Mutating a minibinder against an Ideonella periplasmic heavy metal sensor

The target is a periplasmic heavy metal sensor from Ideonella.

Target sequence: MMNKKRAFAALALLVPLVTWATQPPLASPEQIHACLNRQDELREQRADVMRRIDAHEQSQEQLRGLMAAHDQARQRLDASDAQALRDQNLRVQQLNAEVQSLNQRGAQLRQEQAGYNQFATATNQRCGTLRYKMQDYVRVMNERAAQGKAE

Starting minibinder sequence: SRLDEVELTFNEPGQVIKILKKEGEDAAKKFLKEVLGDFTDEEVSEAFEYYKPTFDKAYKIFGDLLDEQ

A model of the two together, with the target as the first chain:
């Protein structure tokens, strides 16, 4: 199971206890709604990034298979057959182009993972110390369930 | 009853259940007592039982995000 080790583990959400001389006012139901909405966005972004990483890994495996098949075909190549050599060179060019395309996609996925980690960090900074009455939290959760948002 | 005095921060409802599943009920109540501060053990137990359905719902929705911490 590689998902837990690689997926967005750069920073954990931390919730410090606030024990200062003056405490901030309790969050309104609207603020609770806003932070739950940001958590829904995080869940959606995480699922999308993980799905695209899985698809990319499958594409890499397919390319490795094509490269192995190409190496086997090259071992059977008749070096005196000039057309077979030209055909082989065209296949190498095609495989190299595909490698470059996959490398570019991998780099873009790493940027998208960094974007998710930044959004998760900003959400923790905005919402992680938000303090609320549990009665308000229960009400907001019930309202969202009635609207079909979070079940 | 002090149920209307229970105040938590955003990730703590789900965290209660995460601890419950990994370390058991006594550990979850200990965590809740530390968060609530001046509640007695009986007041913590009452709050835990009363709010547990909402804690469970929070964990179900956000459990994957909590596991990344």
């Amino acid at each position: 199971m590689m998902n837990k080790k690689r997926a967005f583990a750069a920073l954990a959400l931390l919730v410090p206890l606030v024990t200062w001389a003056t405490q901030p006012p309790l969050a309104s139901p609207e603020q609770i709604h806003a932070c739950l909405n940001r958590q829904d966005e995080l869940r959606e972004q995480r699922a999308d990034v993980m799905r695209r990483i899985d698809a990319h890994e499958q594409s890499q495996e397919q390319l490795r298979g094509l490269m192995a098949a190409h190496d086997q075909a090259r071992q059977r190549l008749d070096a005196s057959d000039a057309q077979a050599l030209r055909d082989q060179n065209l296949r190498v060019q095609q495989l190299n182009a595909e490698v470059q395309s996959l490398n570019q996609r991998g780099a873009q996925l790493r940027q998208e993972q960094a974007g998710y980690n930044q959004f998760a960090t900003a959400t923790n900074q905005r919402c992680g110390t938000l303090r609320y009455k549990m009665q308000d939290y229960v009400r907001v959760m019930n309202e969202r369930a009635a609207q079909g948002k979070a079940e | 009853s002090r149920l209307d005095e229970v105040e938590l921060t955003f990730n703590e409802p789900g965290q209660v259940i995460k601890i419950l599943k990994k370390e058991g009920e006594d550990a979850a109540k200990k965590f809740l007592k530390e968060v609530l501060g001046d509640f007695t053990d009986e007041e913590v137990s009452e709050a835990f039982e009363y709010y547990k359905p909402t804690f469970d719902k929070a964990y179900k929705i956000f459990g994957d995000l909590l596991d990344e911490q």

All structures and binding effects described here are computed predictions; none was measured at the bench.

In the first trial, Leu65Ala makes the binder's predicted binding worse than that of the starting design, our initial parent. Leu65, on the binder's third helix, rests against the target's Leu42 and Arg43, whereas alanine holds no lasting contact. The nearby backbone hydrogen bond from binder Ile61 to target Arg43 also goes. A methyl group is probably too short to reach this target helix, and the leucine stays.

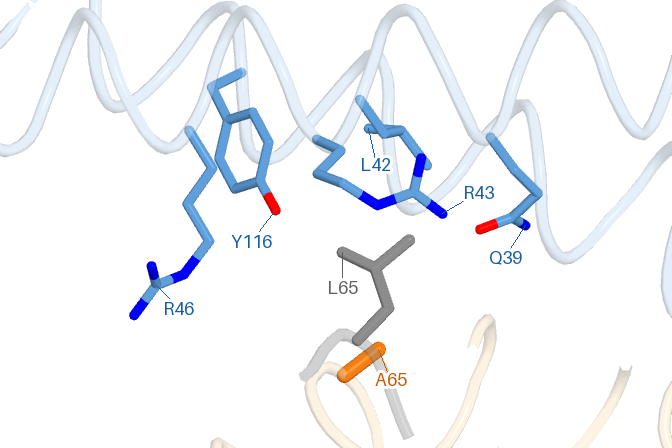
Leu65Ala beside target Leu42, Arg43 and Arg46, with the old side chain gray, the new one orange and target residues blue. The close-ups each come from a single predicted structure, whose polar contacts are dashed; the description keeps to bonds found in a majority of the models.

Set against the parent, the Gln69Asp variant is about equal in predicted binding. The binder's terminal glutamine lies against target Ala12 and Leu13, and aspartate gives up that contact, which suggests it contributes little. The mutation is not kept.

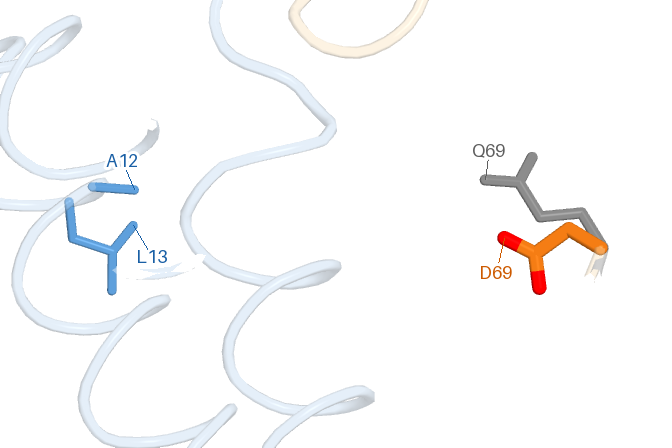
Gln69Asp with target Ala12 and Leu13.

With Glu7Phe/Leu8Lys/Glu68Pro, modelled binding gets far worse. In the parent's strand, Glu7 forms a salt bridge with target Arg131, while Leu8 pairs its backbone with target Tyr132 and nestles against Tyr132 and Met134. On the third helix, binder Glu68 pairs with target Arg46. The variant cannot be placed reliably, so I can only infer that removing the acids, putting a charge in a hydrophobic spot or straining the helix with proline does the damage. The parent stands.

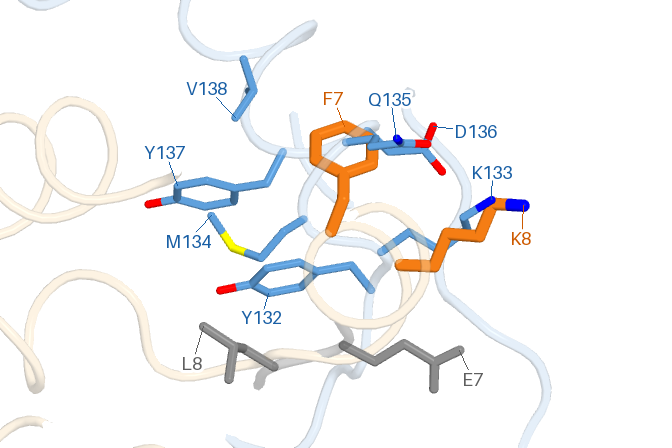
Glu7Phe/Leu8Lys superposed on the parent's pose, near target Tyr132, Lys133 and Met134.

The Glu7His/Val35Trp/Tyr51Phe form is predicted to grip the target less tightly, and is dropped. Binder His7 replaces the salt bridge to target Arg131 with a hydrogen bond and loses touch with Tyr132. Position 35, on the binder's second helix, makes no stable contact as either residue. Phe51, on the third, keeps the tyrosine's contacts with target Met134 and Val138 and adds Gln135. New hydrogen bonds also appear elsewhere, so the contacts do not clearly explain the loss.

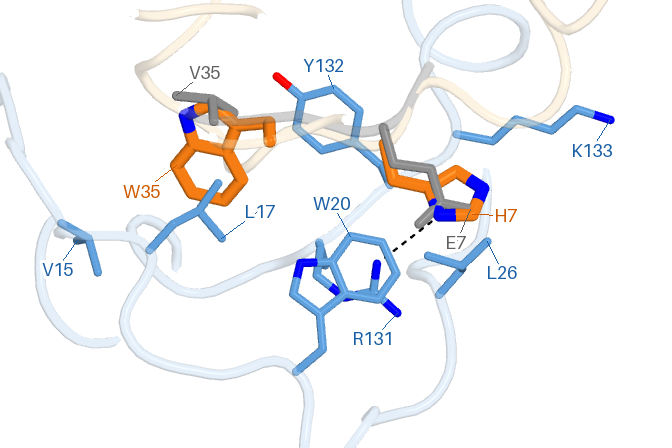
Glu7His/Val35Trp with target residues including Trp20, Leu26, Arg131 and Lys133.

Leu8Gln/Lys60His/Leu65Tyr makes computed binding far worse and is also discarded. Binder Lys60 has no regular partner, but Leu8 and Leu65 both supply nonpolar packing. Glutamine may be too polar beside target Tyr132 and Met134, and tyrosine too bulky beside target Leu42 and Arg43. Without a trustworthy model of the complex, these remain guesses.

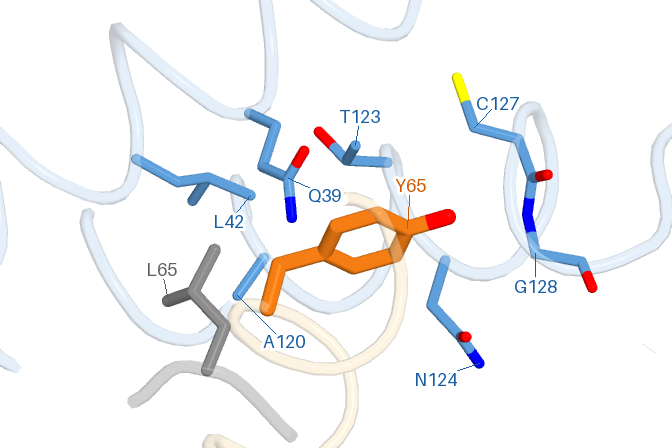
Leu65Tyr with target residues including Gln39, Leu42 and Asn124.

The Lys60Leu/Ile61Met/Phe62Tyr variant proves superior to the parent in predicted binding. All three mutations sit on the third helix. Tyr62 keeps the ring against target Leu36 and Gln39 and adds a hydrogen bond to Asp40, a natural partner for a hydroxyl. Met61 retains the backbone hydrogen bond to target Arg43 but leaves Ala150, and Leu60 stays out of the interface. Elsewhere, binder Asn11 gains a hydrogen bond to target Gln39. The hydroxyl is a plausible contributor, though this trial does not isolate it. The variant becomes the parent.

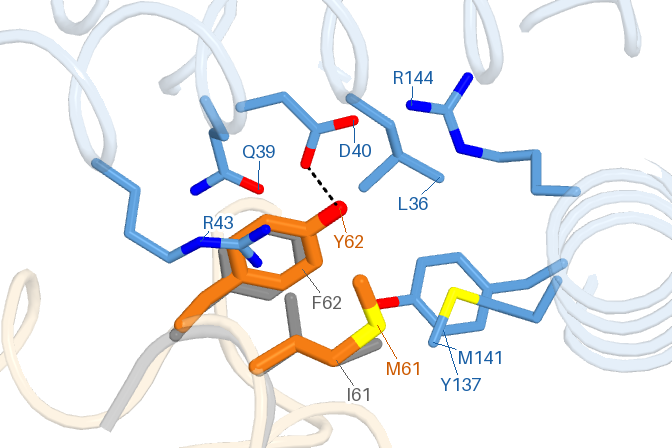
Ile61Met/Phe62Tyr with target Leu36, Gln39, Asp40, Arg43 and Met141.

When it comes to Leu8Asp/Tyr62His/Gln69His, expected binding falls a long way, and the parent is retained. No dependable bound arrangement emerges. Asp8 would put a carboxylate against target Tyr132 and Met134, and the smaller His62 might not reach target Asp40. Binder Gln69 only grazes target Asn124 in this parent, making it a less likely cause.

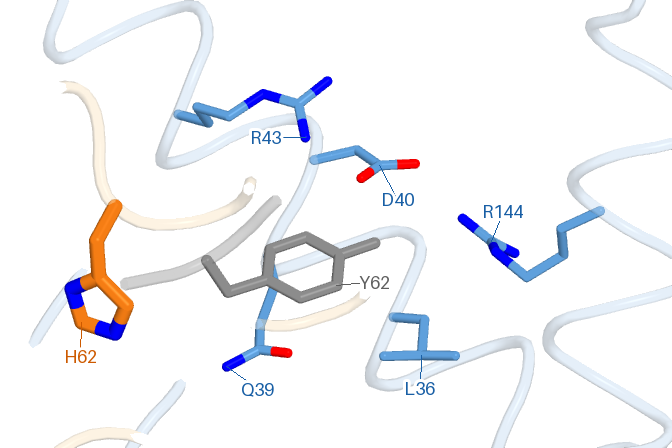
Tyr62His superposed on the parent's pose, near target Leu36, Gln39 and Asp40.

The Pro13His/Lys57Glu/Asp64Pro form is modelled to hold the target about as tightly as the parent. On the binder's first helix, His13 keeps proline's contacts with target Tyr132 and Tyr137, adding Met134 and a hydrogen bond to Tyr132. On the third, Glu57 trades contact with target Met141 for a hydrogen bond to Tyr137. Pro64 makes backbone hydrogen bonds to target Arg46 and Tyr116, where aspartate only brushed Arg46. However, the binder shifts and its Glu7 loses the salt bridge to target Arg131. Gains and losses may cancel, and nothing is carried forward.

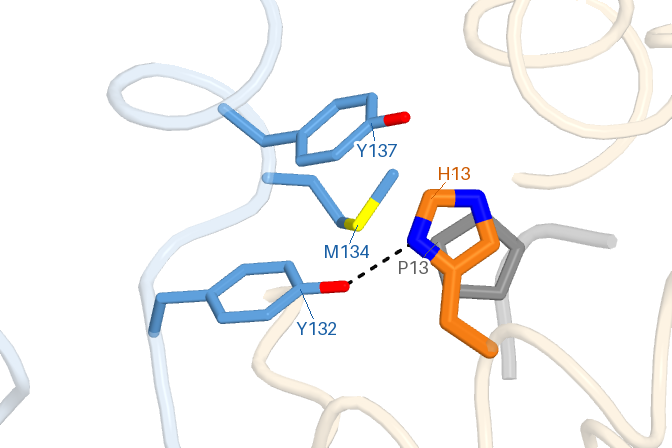
Pro13His with target Tyr132, Met134 and Tyr137.

Asp64Pro alone makes no appreciable difference to predicted binding and is not adopted. Both residues merely skim target Arg46. Proline usually disturbs a helix, but it seems tolerated here, perhaps because the chain ends soon afterwards.

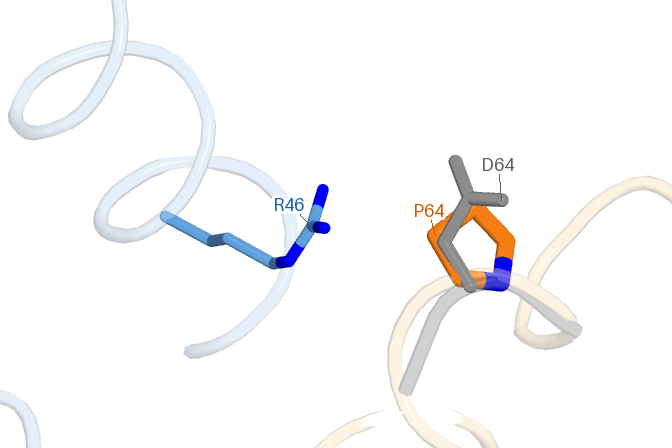
Asp64Pro beside target Arg46.

Compared with the parent, Leu8Val/Tyr51Ile/Leu65Tyr is far inferior in computed binding, and is set aside. Its position on the target is too uncertain to read new contacts. Valine and isoleucine are still hydrophobic, but may cover the surface around target Met134 less well than Leu8 and Tyr51 do. Tyr65 may also crowd the leucine's site against target Gln39 and Leu42. These effects cannot be separated.

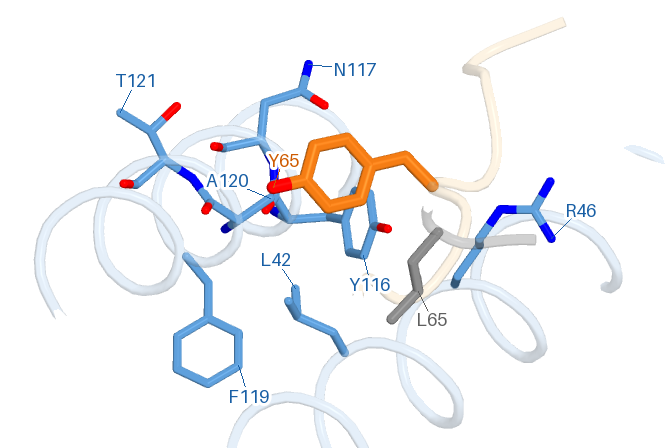
Leu65Tyr superposed on the parent's pose, near target Leu42, Arg46 and Tyr116.

With Tyr51Gln/Thr54Asn/Tyr62Asp, predicted binding gets worse, so the parent remains. Binder Gln51 keeps target Met134 but loses Val138, and Asn54 leaves target Met134, Tyr137 and Val138 for Met141. As the binder moves, Asp62 abandons target Leu36, Gln39 and Asp40 and hydrogen bonds to Asn124. The third helix has probably shed too much nonpolar surface, and target Asp40 may repel the new acid.

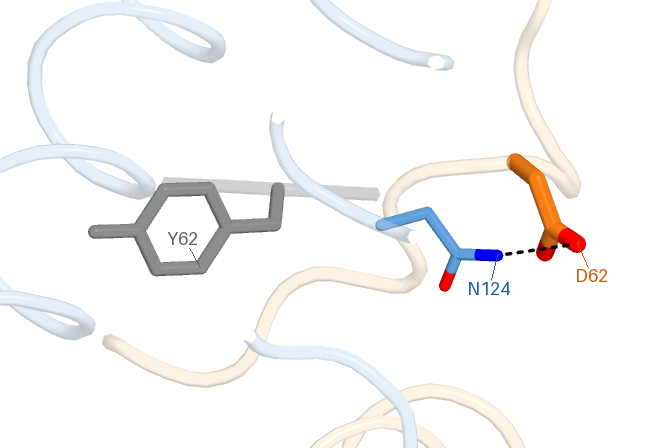
Tyr62Asp beside target Asn124, with the parent superposed on the new pose.

The Met61Leu/Asp64Ser/Glu68Asp form is expected to grip about as tightly as the parent. Binder Asp68, though shorter, preserves the salt bridge to target Arg46 and the hydrogen bond to Tyr116, suggesting that the carboxylate matters more than its reach. Leu61 loses the backbone hydrogen bond to target Arg43, and Ser64 remains at the fringe of Arg46. The parent is unchanged.

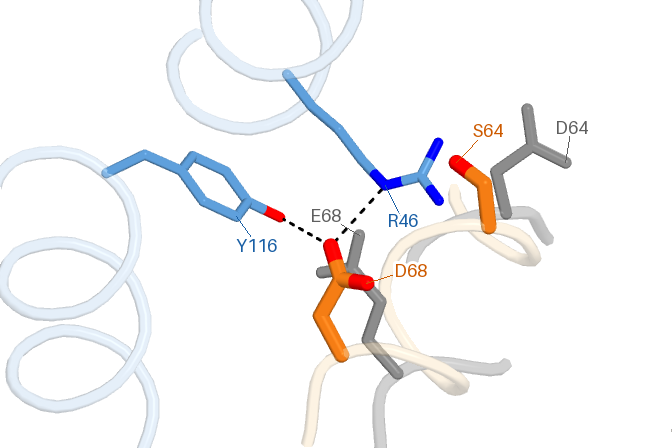
Asp64Ser/Glu68Asp with target Arg46 and Tyr116.

Tyr62Val weakens modelled binding. Valine keeps none of the tyrosine's contacts with target Leu36, Gln39 and Asp40. The binder resettles, and its Asn11 and Leu65 both lose target Gln39. This single mutation shows that position 62 matters, most likely because a small branched side chain cannot span the gap the ring fills. Tyr62 stays.

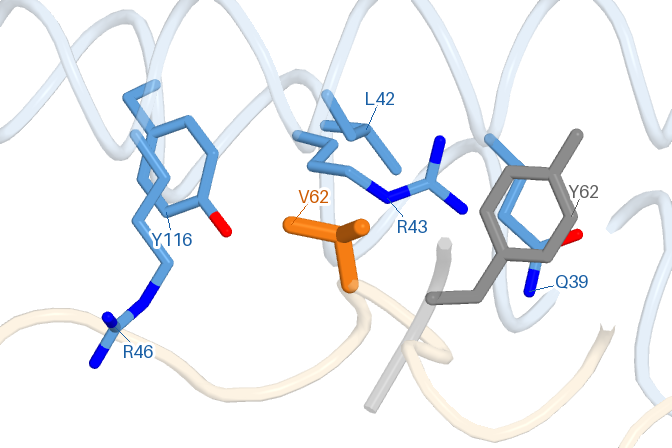
Tyr62Val near target Gln39, Leu42 and Arg43, with the parent superposed on the new pose.

Set against the parent, Pro13His alone is superior in predicted binding. Histidine again keeps target Tyr132 and Tyr137, reaches Met134 and hydrogen bonds to Tyr132, which proline's side chain cannot do. Binder Phe10 gains contact with target Ile32 and a backbone hydrogen bond to Gly128. These gains apparently outweigh losses that include the salt bridge from binder Glu7 to target Arg131. Since Asp64Pro alone is neutral, Lys57Glu, by itself or with that proline, probably masked the benefit earlier. His13 joins the parent.

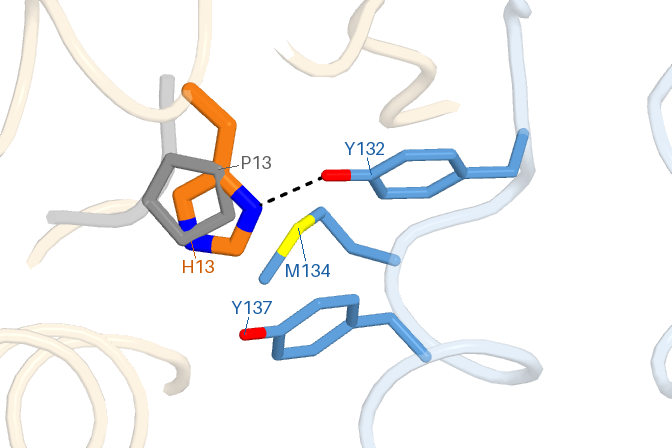
Pro13His among target Tyr132, Met134 and Tyr137, with the preceding parent superposed on the new pose.

For Asp41Pro/Leu60Lys/Met61Ile, computed binding stays roughly where it was. Position 41, on the binder's third helix, has no lasting contact before or after, and Lys60 just reaches target Glu151. Ile61 lies against target Ala150, as methionine does in this parent, but lacks the backbone hydrogen bond to Arg43. These positions look permissive, and the mutations are not retained.

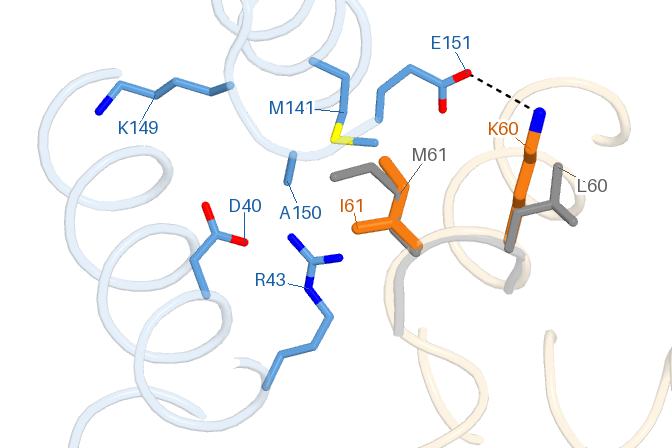
Leu60Lys/Met61Ile with target residues including Arg43, Ala150 and Glu151.

The Leu3Gln/Phe10Tyr/Tyr51Arg form is predicted to hold the target less tightly, and is not kept. Position 3, in the binder's opening loop, loses only a glancing contact with target Gln135. On the first helix, Tyr10 gains target Gln39 but gives up Ile32, Leu36 and the backbone hydrogen bond to Gly128. Binder Arg51 keeps target Met134 and loses Val138. Added polarity at either hydrophobic site could be responsible.

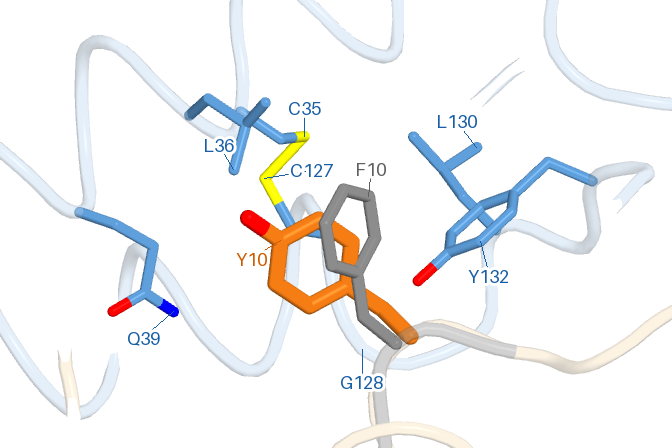
Phe10Tyr among target Cys35, Leu36, Gln39, Cys127, Gly128 and Tyr132.

The best design overall carries Pro13His/Lys60Leu/Ile61Met/Phe62Tyr and is predicted to bind far better than the starting design.

Final sequence: SRLDEVELTFNEHGQVIKILKKEGEDAAKKFLKEVLGDFTDEEVSEAFEYYKPTFDKAYLMYGDLLDEQ

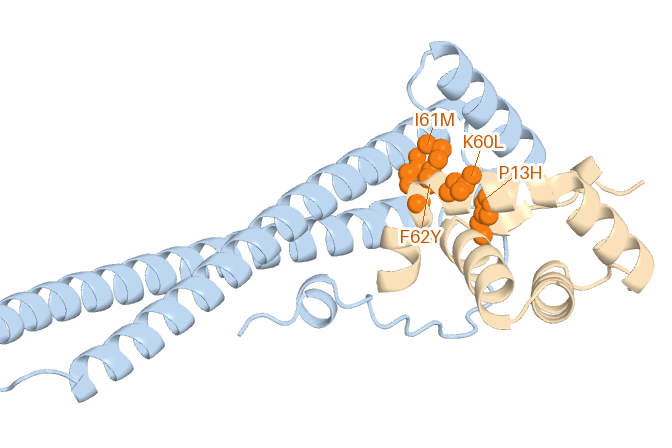
The final complex, with the target pale blue, the binder pale orange and the side chains that differ from the start as orange spheres.

The predictions favor a binder that pairs its backbone, through Val6, Leu8, Phe10 and Asn11, with the target stretch from Gly128 to Met134, and covers the neighboring hydrophobic surface. That means phenylalanine at position 10 against target Ile32, Cys35 and Leu36, leucine at 8 against Met134, and an aromatic ring at 51 over Met134 and Val138, with binder Thr54 alongside. Every variant replacing Leu8 fares far worse, although all four positions were changed only in combinations. The evidence for histidine at 13, a ring that both packs and hydrogen bonds to target Tyr132, is direct.

Along the third helix, the predictions favor tyrosine at 62 against target Leu36, Gln39 and Asp40, leucine at 65 against Leu42 and Arg43, and an acid of either length at 68 for Arg46 and Tyr116. Binder positions 41, 60, 61, 64 and 69 appear more forgiving. The modelled results argue against small side chains at 62 or 65 and, less directly, against tyrosine at 65 and added polarity or charge at 8, 10 and 51.